# Antibody substitutions against a DUF503 protein

The target is a DUF503 domain-containing protein from Fusobacteriaceae, and the binder is an antibody Fv.

Target sequence: MYVAAVKIKIRFVISFSLKDKRMRLRSIKDKFTSKFKTQLTEVELQDNKNFTVLGFSFVTGSYSLAQSIEGKMVAYIEDNCEDEIVDIDSYIEKF

Starting binder: VH: EVQLVESGGGLVQPGGSLRLSCAASGFTISKSAMHWVRQAPGKGLEWVASIRLKKGFIYYADSVKGRFTISADTSKNTAYLQMNSLRAEDTAVYYCARIPYGSPGYFIDYWGQGTLVTVSS VL: DIQMTQSPSSLSASVGDRVTITCRASQSIFNVLAWYQQKPGKAPKLLIYSASRLQSGVPSRFSGSRSGTDFTLTISSLQPEDFATYYCQQKLYIPETFGQGTKVEIK

Computed backbone of the complex, before any changes:
Amino acid sequence: MYVAAVKIKIRFVISFSLKDKRMRLRSIKDKFTSKFKTQLTEVELQDNKNFTVLGFSFVTGSYSLAQSIEGKMVAYIEDNCEDEIVDIDSYIEKF
Amino acid sequence: EVQLVESGGGLVQPGGSLRLSCAASGFTISKSAMHWVRQAPGKGLEWVASIRLKKGFIYYADSVKGRFTISADTSKNTAYLQMNSLRAEDTAVYYCARIPYGSPGYFIDYWGQGTLVTVSS
Amino acid sequence: DIQMTQSPSSLSASVGDRVTITCRASQSIFNVLAWYQQKPGKAPKLLIYSASRLQSGVPSRFSGSRSGTDFTLTISSLQPEDFATYYCQQKLYIPETFGQGTKVEIK
């Protein structure tokens, strides 16, 4: 079994209150969950008004399939996020 | 194989204009952030401009803002840098570079070989 | 603007030596830092991304680390092909900025 874990760091194109940040993030989280049936969660920088780190994970039976699924999920975030992605950190580990 | 080929450099007088081209092959520029980075003779690297075609984000260094325009033609898979009101301090090798969408770290993973722009009387 | 200060500006070392190059950001950039190698007359090449991640095809003797705003590129055993100029870069903030470079010469 392979476990994939992905973190995506985002810079907001305008400054928000933390309330407005959470509302903006809800949109991409809901779209992602609807598309993939997998939760997208703010995992770091929750109290930062200018940045966030969103994370997701999944399991699959092969390394190549894990890479393909990860690629589709990241591409979806890129296509549906209004803000700048500045870092992607991930790994796929045999478990 | 990924390739980036810059062209359009040359000798130009102060106040003149040049248009640089960056012809891409082995990937689609619409799926990348395209960058121009310059290096004056014997000096370090300086970021000039970047464009994200899919989202329309365009950024410029303060030293070129209002004088340079980054653009692209996706039908030709080519990025451009229009340089107007050139100054002696714009003399450099100009590199075209890419950041592919979804790439680890979101850093430049491929650079062209550069084109020399010389601004002198 | 974020200033990236590299040290040393140049160094000489022998084949087999451990080489350390540092880069300091003028404010926090998290781990959003890359290291590039540039050989004379050539375009730069990505070595390290996200402060500590090795780019595919780069020899394992290269490594990167972070302590706060201080970033380090290490070559564990210098080889003849490693003489080059090394640059750090941040792109967390606009404008994107590079360090001034560190020239590594093989003695």

The site spans a helix bearing E78 and D79, an acidic loop, and strands carrying K9, R11, F51 and E84 through S90. Residues marked VH or VL are the binder's, numbered sequentially along each chain; unmarked residues are the target's. All structures and binding outcomes here come from prediction, not measurement. Each step alters the template, meaning the best design so far.

## Step 1: VH R52D/Y101L

Problem: VH R52 forms a salt bridge with E84, and VH Y101 rests against E78. Which way does affinity move with R52D/Y101L?

Solution: Downward, by prediction. The aspartate lies near the like charges of E78 and E84, and the leucine only grazes E78. Repulsion and poorer packing may both contribute.

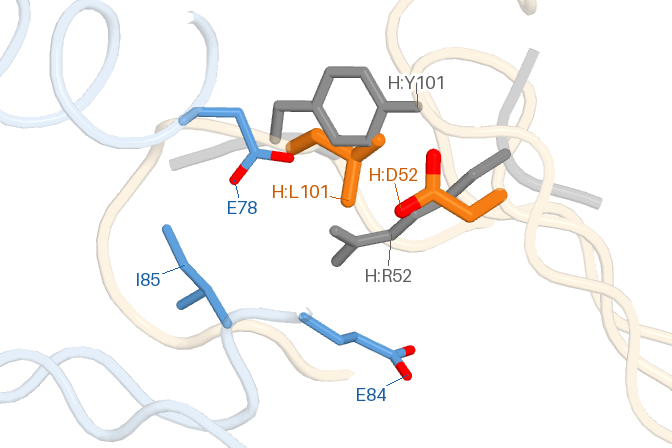
VH R52D/Y101L near E78, E84 and I85, with old side chains gray, new ones orange and target residues blue. Dashes in these pictures mark polar contacts in a single prediction; the text goes by what most predictions agree on, which may be fewer bonds.

## Step 2: VL K91I

Problem: VL K91 hydrogen-bonds to R11 through its backbone and to the V86 backbone through its side chain. Should I expect K91I to change binding?

Solution: Yes, predicted binding is far worse, and no reliable complex emerges. A branched, nonpolar side chain may fit poorly beside these polar groups.

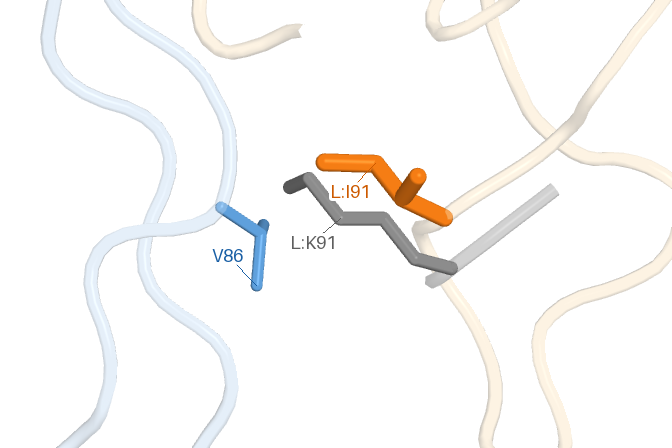
VL K91I beside V86.

## Step 3: VL S50Y/Y93W

Problem: VL S50 hydrogen-bonds to D87, and VL Y93 leans on F51. How does S50Y/Y93W compare with the template?

Solution: It probably underperforms by a wide margin. The model cannot place the binder with confidence. Both side chains grow, so crowding at either is plausible.

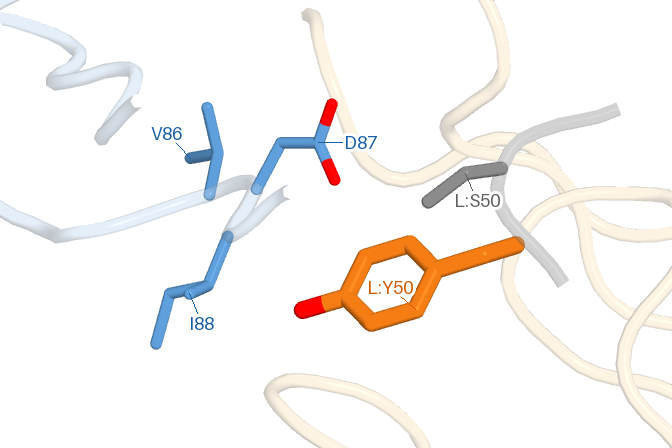
VL S50Y near V86, D87 and I88.

## Step 4: VH P104F and VL R53Q

Problem: VH P104 brushes I88, while VL R53 pairs with D89 and hydrogen-bonds to the S90 backbone. Where do P104F/R53Q take affinity?

Solution: Predicted affinity falls. The phenylalanine meets S90, but the glutamine keeps no lasting contact. The new packing may not repay the lost salt bridge.

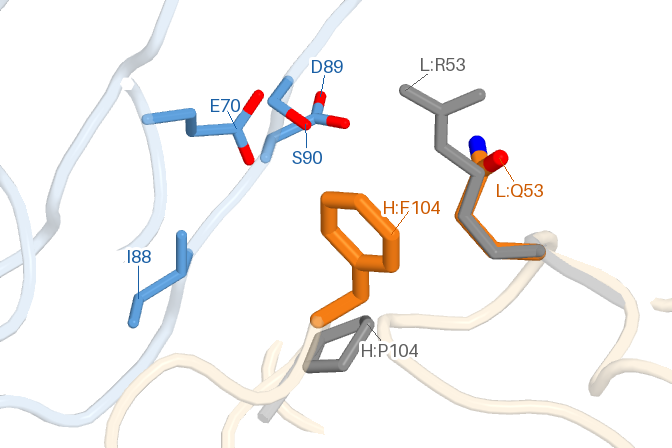
VH P104F and VL R53Q with E70, I88, D89 and S90.

## Step 5: VH F57Y and VL Y93G

Problem: VH F57 lies against V13, D83 and E84, and VL Y93 against F51. Do F57Y/Y93G leave binding intact?

Solution: No, modelled binding worsens. The tyrosine keeps V13 and E84 and hydrogen-bonds to the E82 backbone. The glycine abandons F51, and neighboring VL L92 loses V86. Removing the VL ring is the likelier cost, though it is not tested alone.

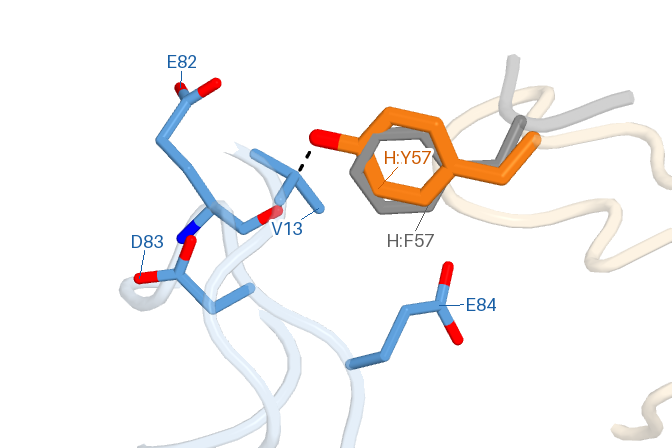
VH F57Y with V13, E82, D83 and E84.

## Step 6: VH R52P and VL R53P

Problem: VH R52 and VL R53 form salt bridges with E84 and D89, respectively. How do R52P/R53P fare against the template?

Solution: They probably fare far worse. The binder takes a different pose, with the VH proline against E84 and the VL proline making no stable contact. Proline removes the charge and constrains the backbone; either could matter.

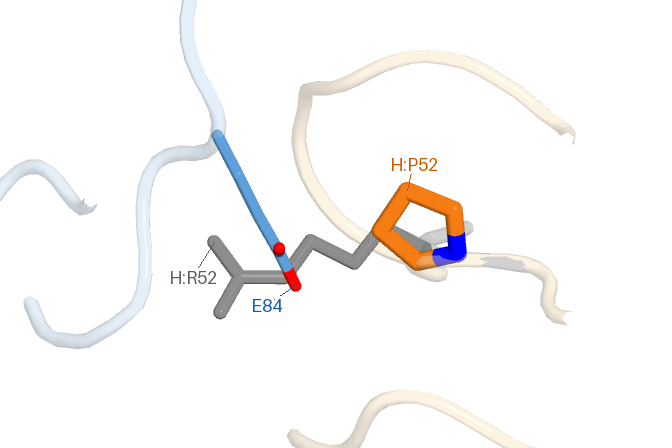
VH R52P near E84, with the old binder overlaid on the new pose.

## Step 7: VL L92F

Problem: VL L92 nestles against F51 and V86, and its backbone hydrogen-bonds to R11. Which direction does affinity move with L92F?

Solution: Sharply downward in the prediction, which yields no trustworthy pose. The space that holds leucine may be too tight for a rigid ring.

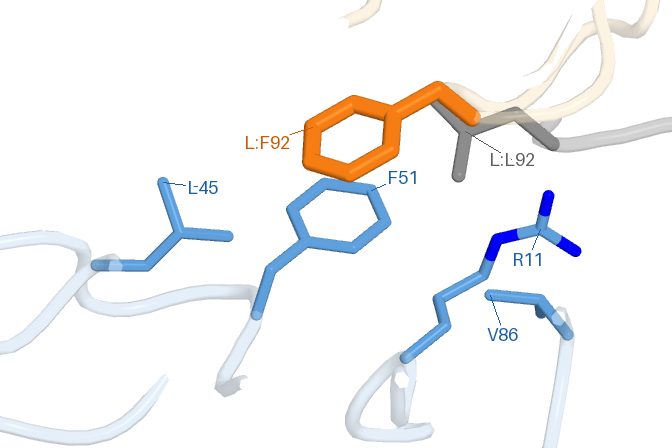
VL L92F among R11, L45, F51 and V86.

## Step 8: VL K91R

Problem: VL K91 hydrogen-bonds to R11 and the V86 backbone. Should I expect K91R to preserve binding or change it?

Solution: Expect it to stay about the same, so the template is kept. Arginine retains the backbone bond to R11 but loses the V86 bond. Given the isoleucine result, a long, flexible, positive side chain seems to matter more than that particular bond.

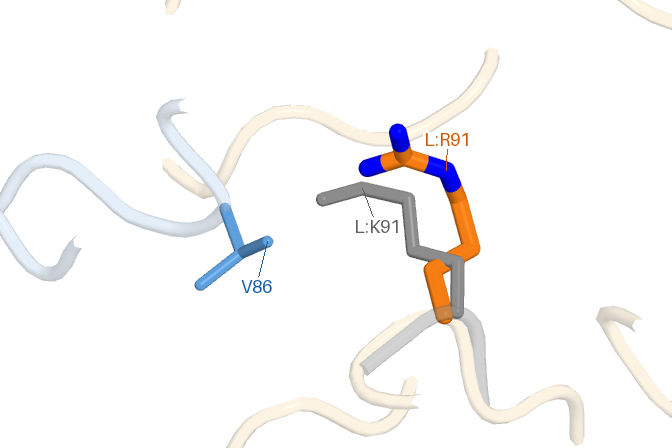
VL K91R beside V86.

## Step 9: VL F30W

Problem: VL F30 sits against K9, L45 and F51. How does F30W measure up to the template?

Solution: It probably underperforms. Tryptophan touches the same residues, but hydrogen bonds disappear between VH Y59 and E84 and between VL N31 and D87. The larger ring may nudge the whole binder.

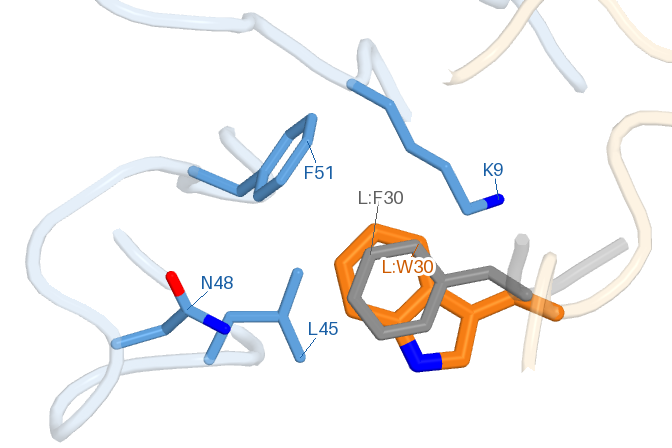
VL F30W with K9, L45, N48 and F51.

## Step 10: VH Y59D

Problem: VH Y59 both touches and hydrogen-bonds to E84. Where does affinity go with Y59D?

Solution: Down, according to the model. The aspartate holds no steady contact, although VH K55 gains a bond to the D83 backbone. A short, negative side chain is probably a poor partner for glutamate.

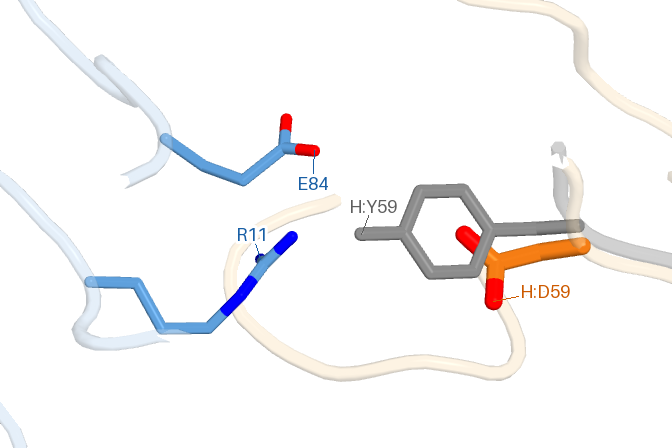
VH Y59D near R11 and E84.

## Step 11: VH G105Y

Problem: VH G105 makes a backbone-to-backbone hydrogen bond with I88. Does G105Y leave binding as it is?

Solution: No, computed binding weakens. Tyrosine packs against V74 and I88, but the backbone bond goes, as do the VL K91 bonds to R11 and V86. Glycine probably lets the loop approach the strand closely.

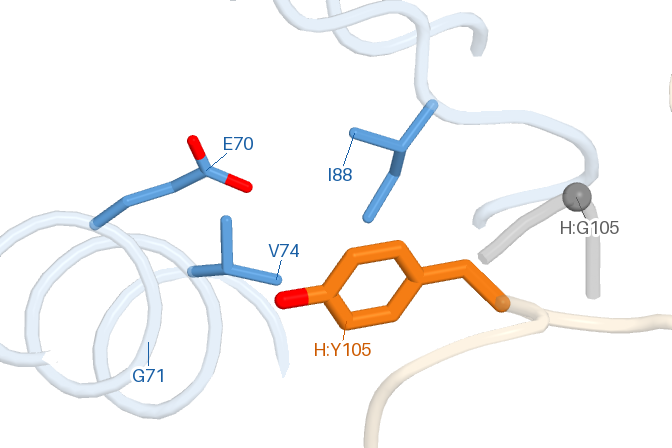
VH G105Y with E70, G71, V74 and I88, the old binder overlaid on the new pose.

## Step 12: VH S103V

Problem: VH S103 makes only glancing contact with I88. How does S103V compare with the template?

Solution: It probably outperforms it, and becomes the new template. Valine only skims V74, E78 and I88, but VH Y101 now meets A75 and D79, hydrogen-bonding to the latter. Meanwhile VH R52 loses its E84 salt bridge, VH Y106 its E78 bond and VL K91 its R11 bond. The gain may be indirect, with valine settling CDR-H3 against the helix.

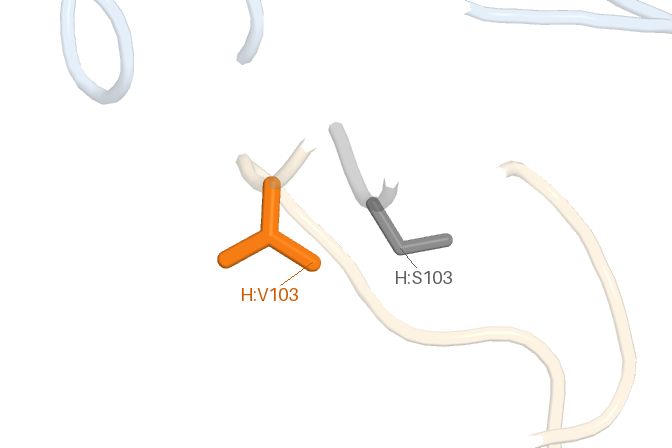
VH S103V, with the old binder overlaid on the new pose and no target residue close enough to draw.

## Step 13: VH F57V/P100A

Problem: VH F57 covers V13, D83 and E84, while VH P100 grazes E78. Which way does affinity move with F57V/P100A?

Solution: Steeply downward, by prediction. Valine scarcely reaches E84, alanine makes no lasting contact, and VH Y101 leaves A75 and D79. Lost ring packing, a looser CDR-H3, or both could be responsible.

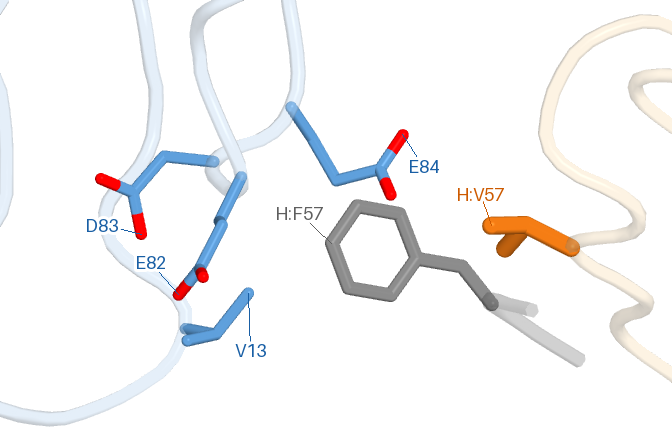
VH F57V with V13, E82, D83 and E84.

## Step 14: VH V103R and VL F30Y

Problem: VH V103 skims V74, E78 and I88, and VL F30 contacts K9, L45 and F51. Should I expect V103R/F30Y to alter binding?

Solution: Yes, for the worse in the model. Arginine merely brushes I88, and VH Y101 loses A75 and its D79 hydrogen bond. The tyrosine bonds to N48 but gives up F51. Either substitution may trade away useful packing.

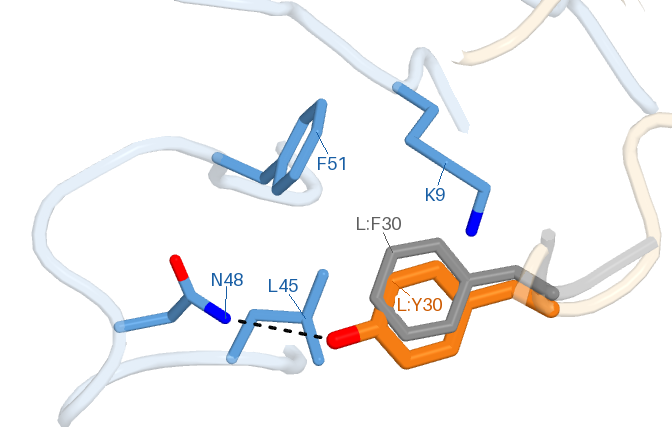
VL F30Y with K9, L45, N48 and F51.

## Step 15: VH Y101H/Y106L

Problem: VH Y101 contacts A75, E78 and D79, and VH Y106 lies along I85 through I88. How does Y101H/Y106L stand against the template?

Solution: It probably falls far short. Histidine keeps the hydrogen bond to D79 but not the packing there. Leucine loses V86, as do VL V32 and VL K91. Weaker cover of the strand may explain the drop, but the substitutions are not separated.

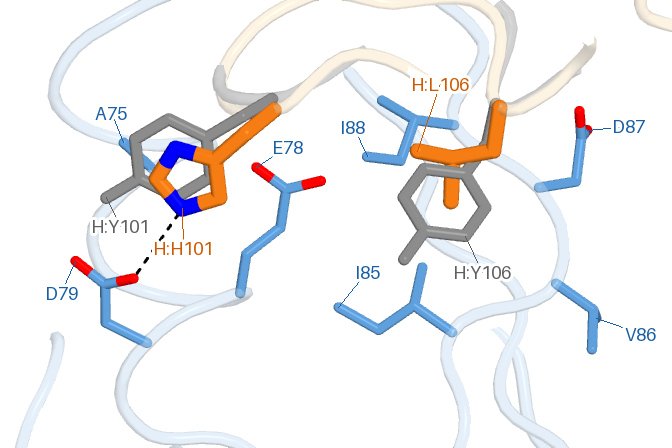
VH Y101H/Y106L with A75, E78, D79 and I85 through I88.

## Step 16: VL V32I/Y93E

Problem: VL V32 touches K9 and V86, and VL Y93 rests on F51. Where does affinity head with V32I/Y93E?

Solution: Predicted affinity drops greatly. Isoleucine swaps V86 for D87, glutamate hardly reaches R11 or F51, and VH Y101 loses D79. Replacing a ring with a charge beside F51 is a plausible cost, though isoleucine may share the blame.

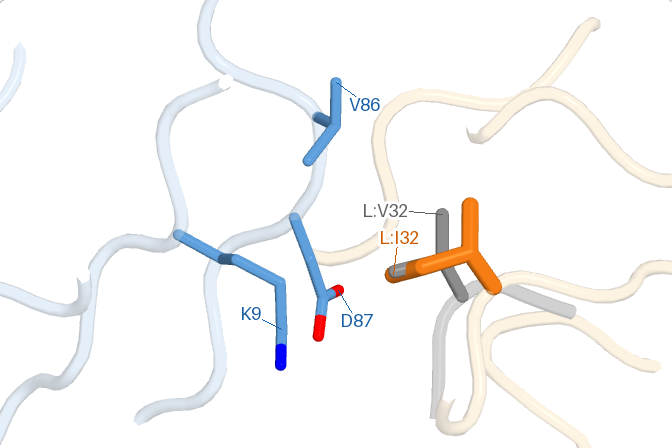
VL V32I with K9, V86 and D87.

## Step 17: VL F30W/S50F

Problem: VL F30 meets K9, L45 and F51, and VL S50 hydrogen-bonds to D87. Do F30W/S50F leave binding intact?

Solution: No, expected binding is far worse, with no dependable placement. F30W alone did less harm on the earlier template, and both designs with a ring at VL 50 lack a reliable pose, suggesting little room there.

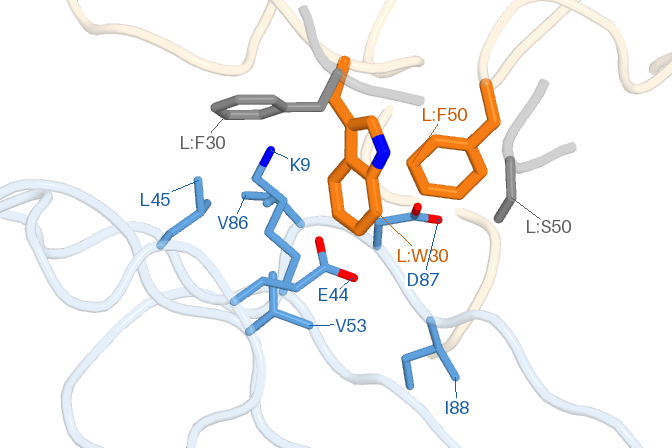
VL F30W/S50F with target residues including K9, L45, V86 and D87.

## Step 18: VH Y101R and VL S50T

Problem: VH Y101 contacts A75 and E78 and hydrogen-bonds to D79, while VL S50 bonds to D87. How do Y101R/S50T compare with the template?

Solution: They probably outperform it, and both are kept. Arginine retains A75 and forms a salt bridge with D79, which VH K54 gives up. Threonine keeps the D87 bond and adds packing against D87 and D89, though VL N31 loses its D87 bond. Both plausibly suit this acidic surface, and neither can be credited alone.

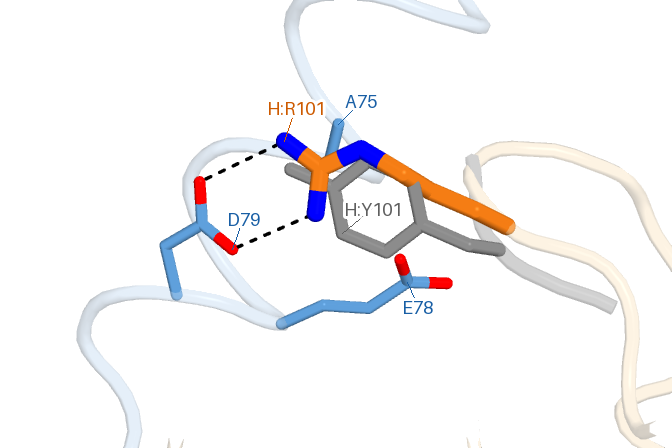
VH Y101R with A75, E78 and D79.

## The resulting design

The best design overall carries VH Y101R/S103V and VL S50T. It is predicted to bind better than the starting Fv, with a confidently modelled interface.

Final binder: VH: EVQLVESGGGLVQPGGSLRLSCAASGFTISKSAMHWVRQAPGKGLEWVASIRLKKGFIYYADSVKGRFTISADTSKNTAYLQMNSLRAEDTAVYYCARIPRGVPGYFIDYWGQGTLVTVSS VL: DIQMTQSPSSLSASVGDRVTITCRASQSIFNVLAWYQQKPGKAPKLLIYTASRLQSGVPSRFSGSRSGTDFTLTISSLQPEDFATYYCQQKLYIPETFGQGTKVEIK

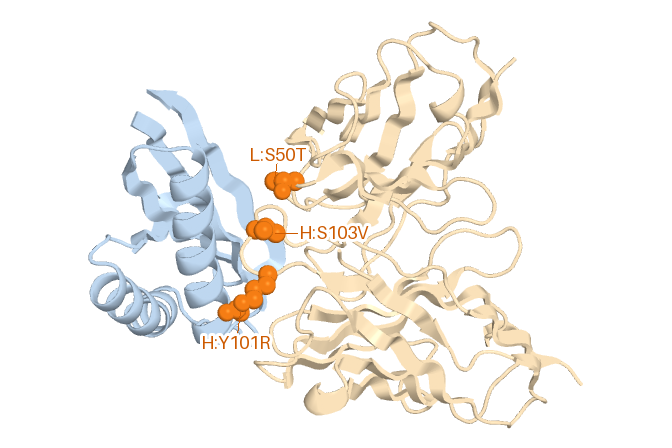
The whole final complex, with the target pale blue, the binder pale orange and side chains that differ from the start as orange spheres.

## What this target wants

Along the acidic helix and loop, the predictions favor positive or hydrogen-bonding partners: arginine at VH 52 and VH 101, and tyrosine at VH 59. They also favor a ring at VH 57 over V13 and E84, and a compact, nonpolar valine at VH 103.

Along the strand, they favor glycine at VH 105 for the backbone bond to I88, tyrosine at VH 106, a small hydroxyl-bearing residue at VL 50 for D87, and arginine at VL 53 for D89. Around F51 and V86, the preferred set is VL F30, V32, L92 and Y93, with lysine or arginine at VL 91.

The predictions disfavor aspartate facing E84, larger rings at VL 30, any tested ring at VL 50, VL 92 or VH 105, isoleucine at VL 91, and prolines replacing the interface arginines. Preferences drawn from paired substitutions are less certain than those from single ones.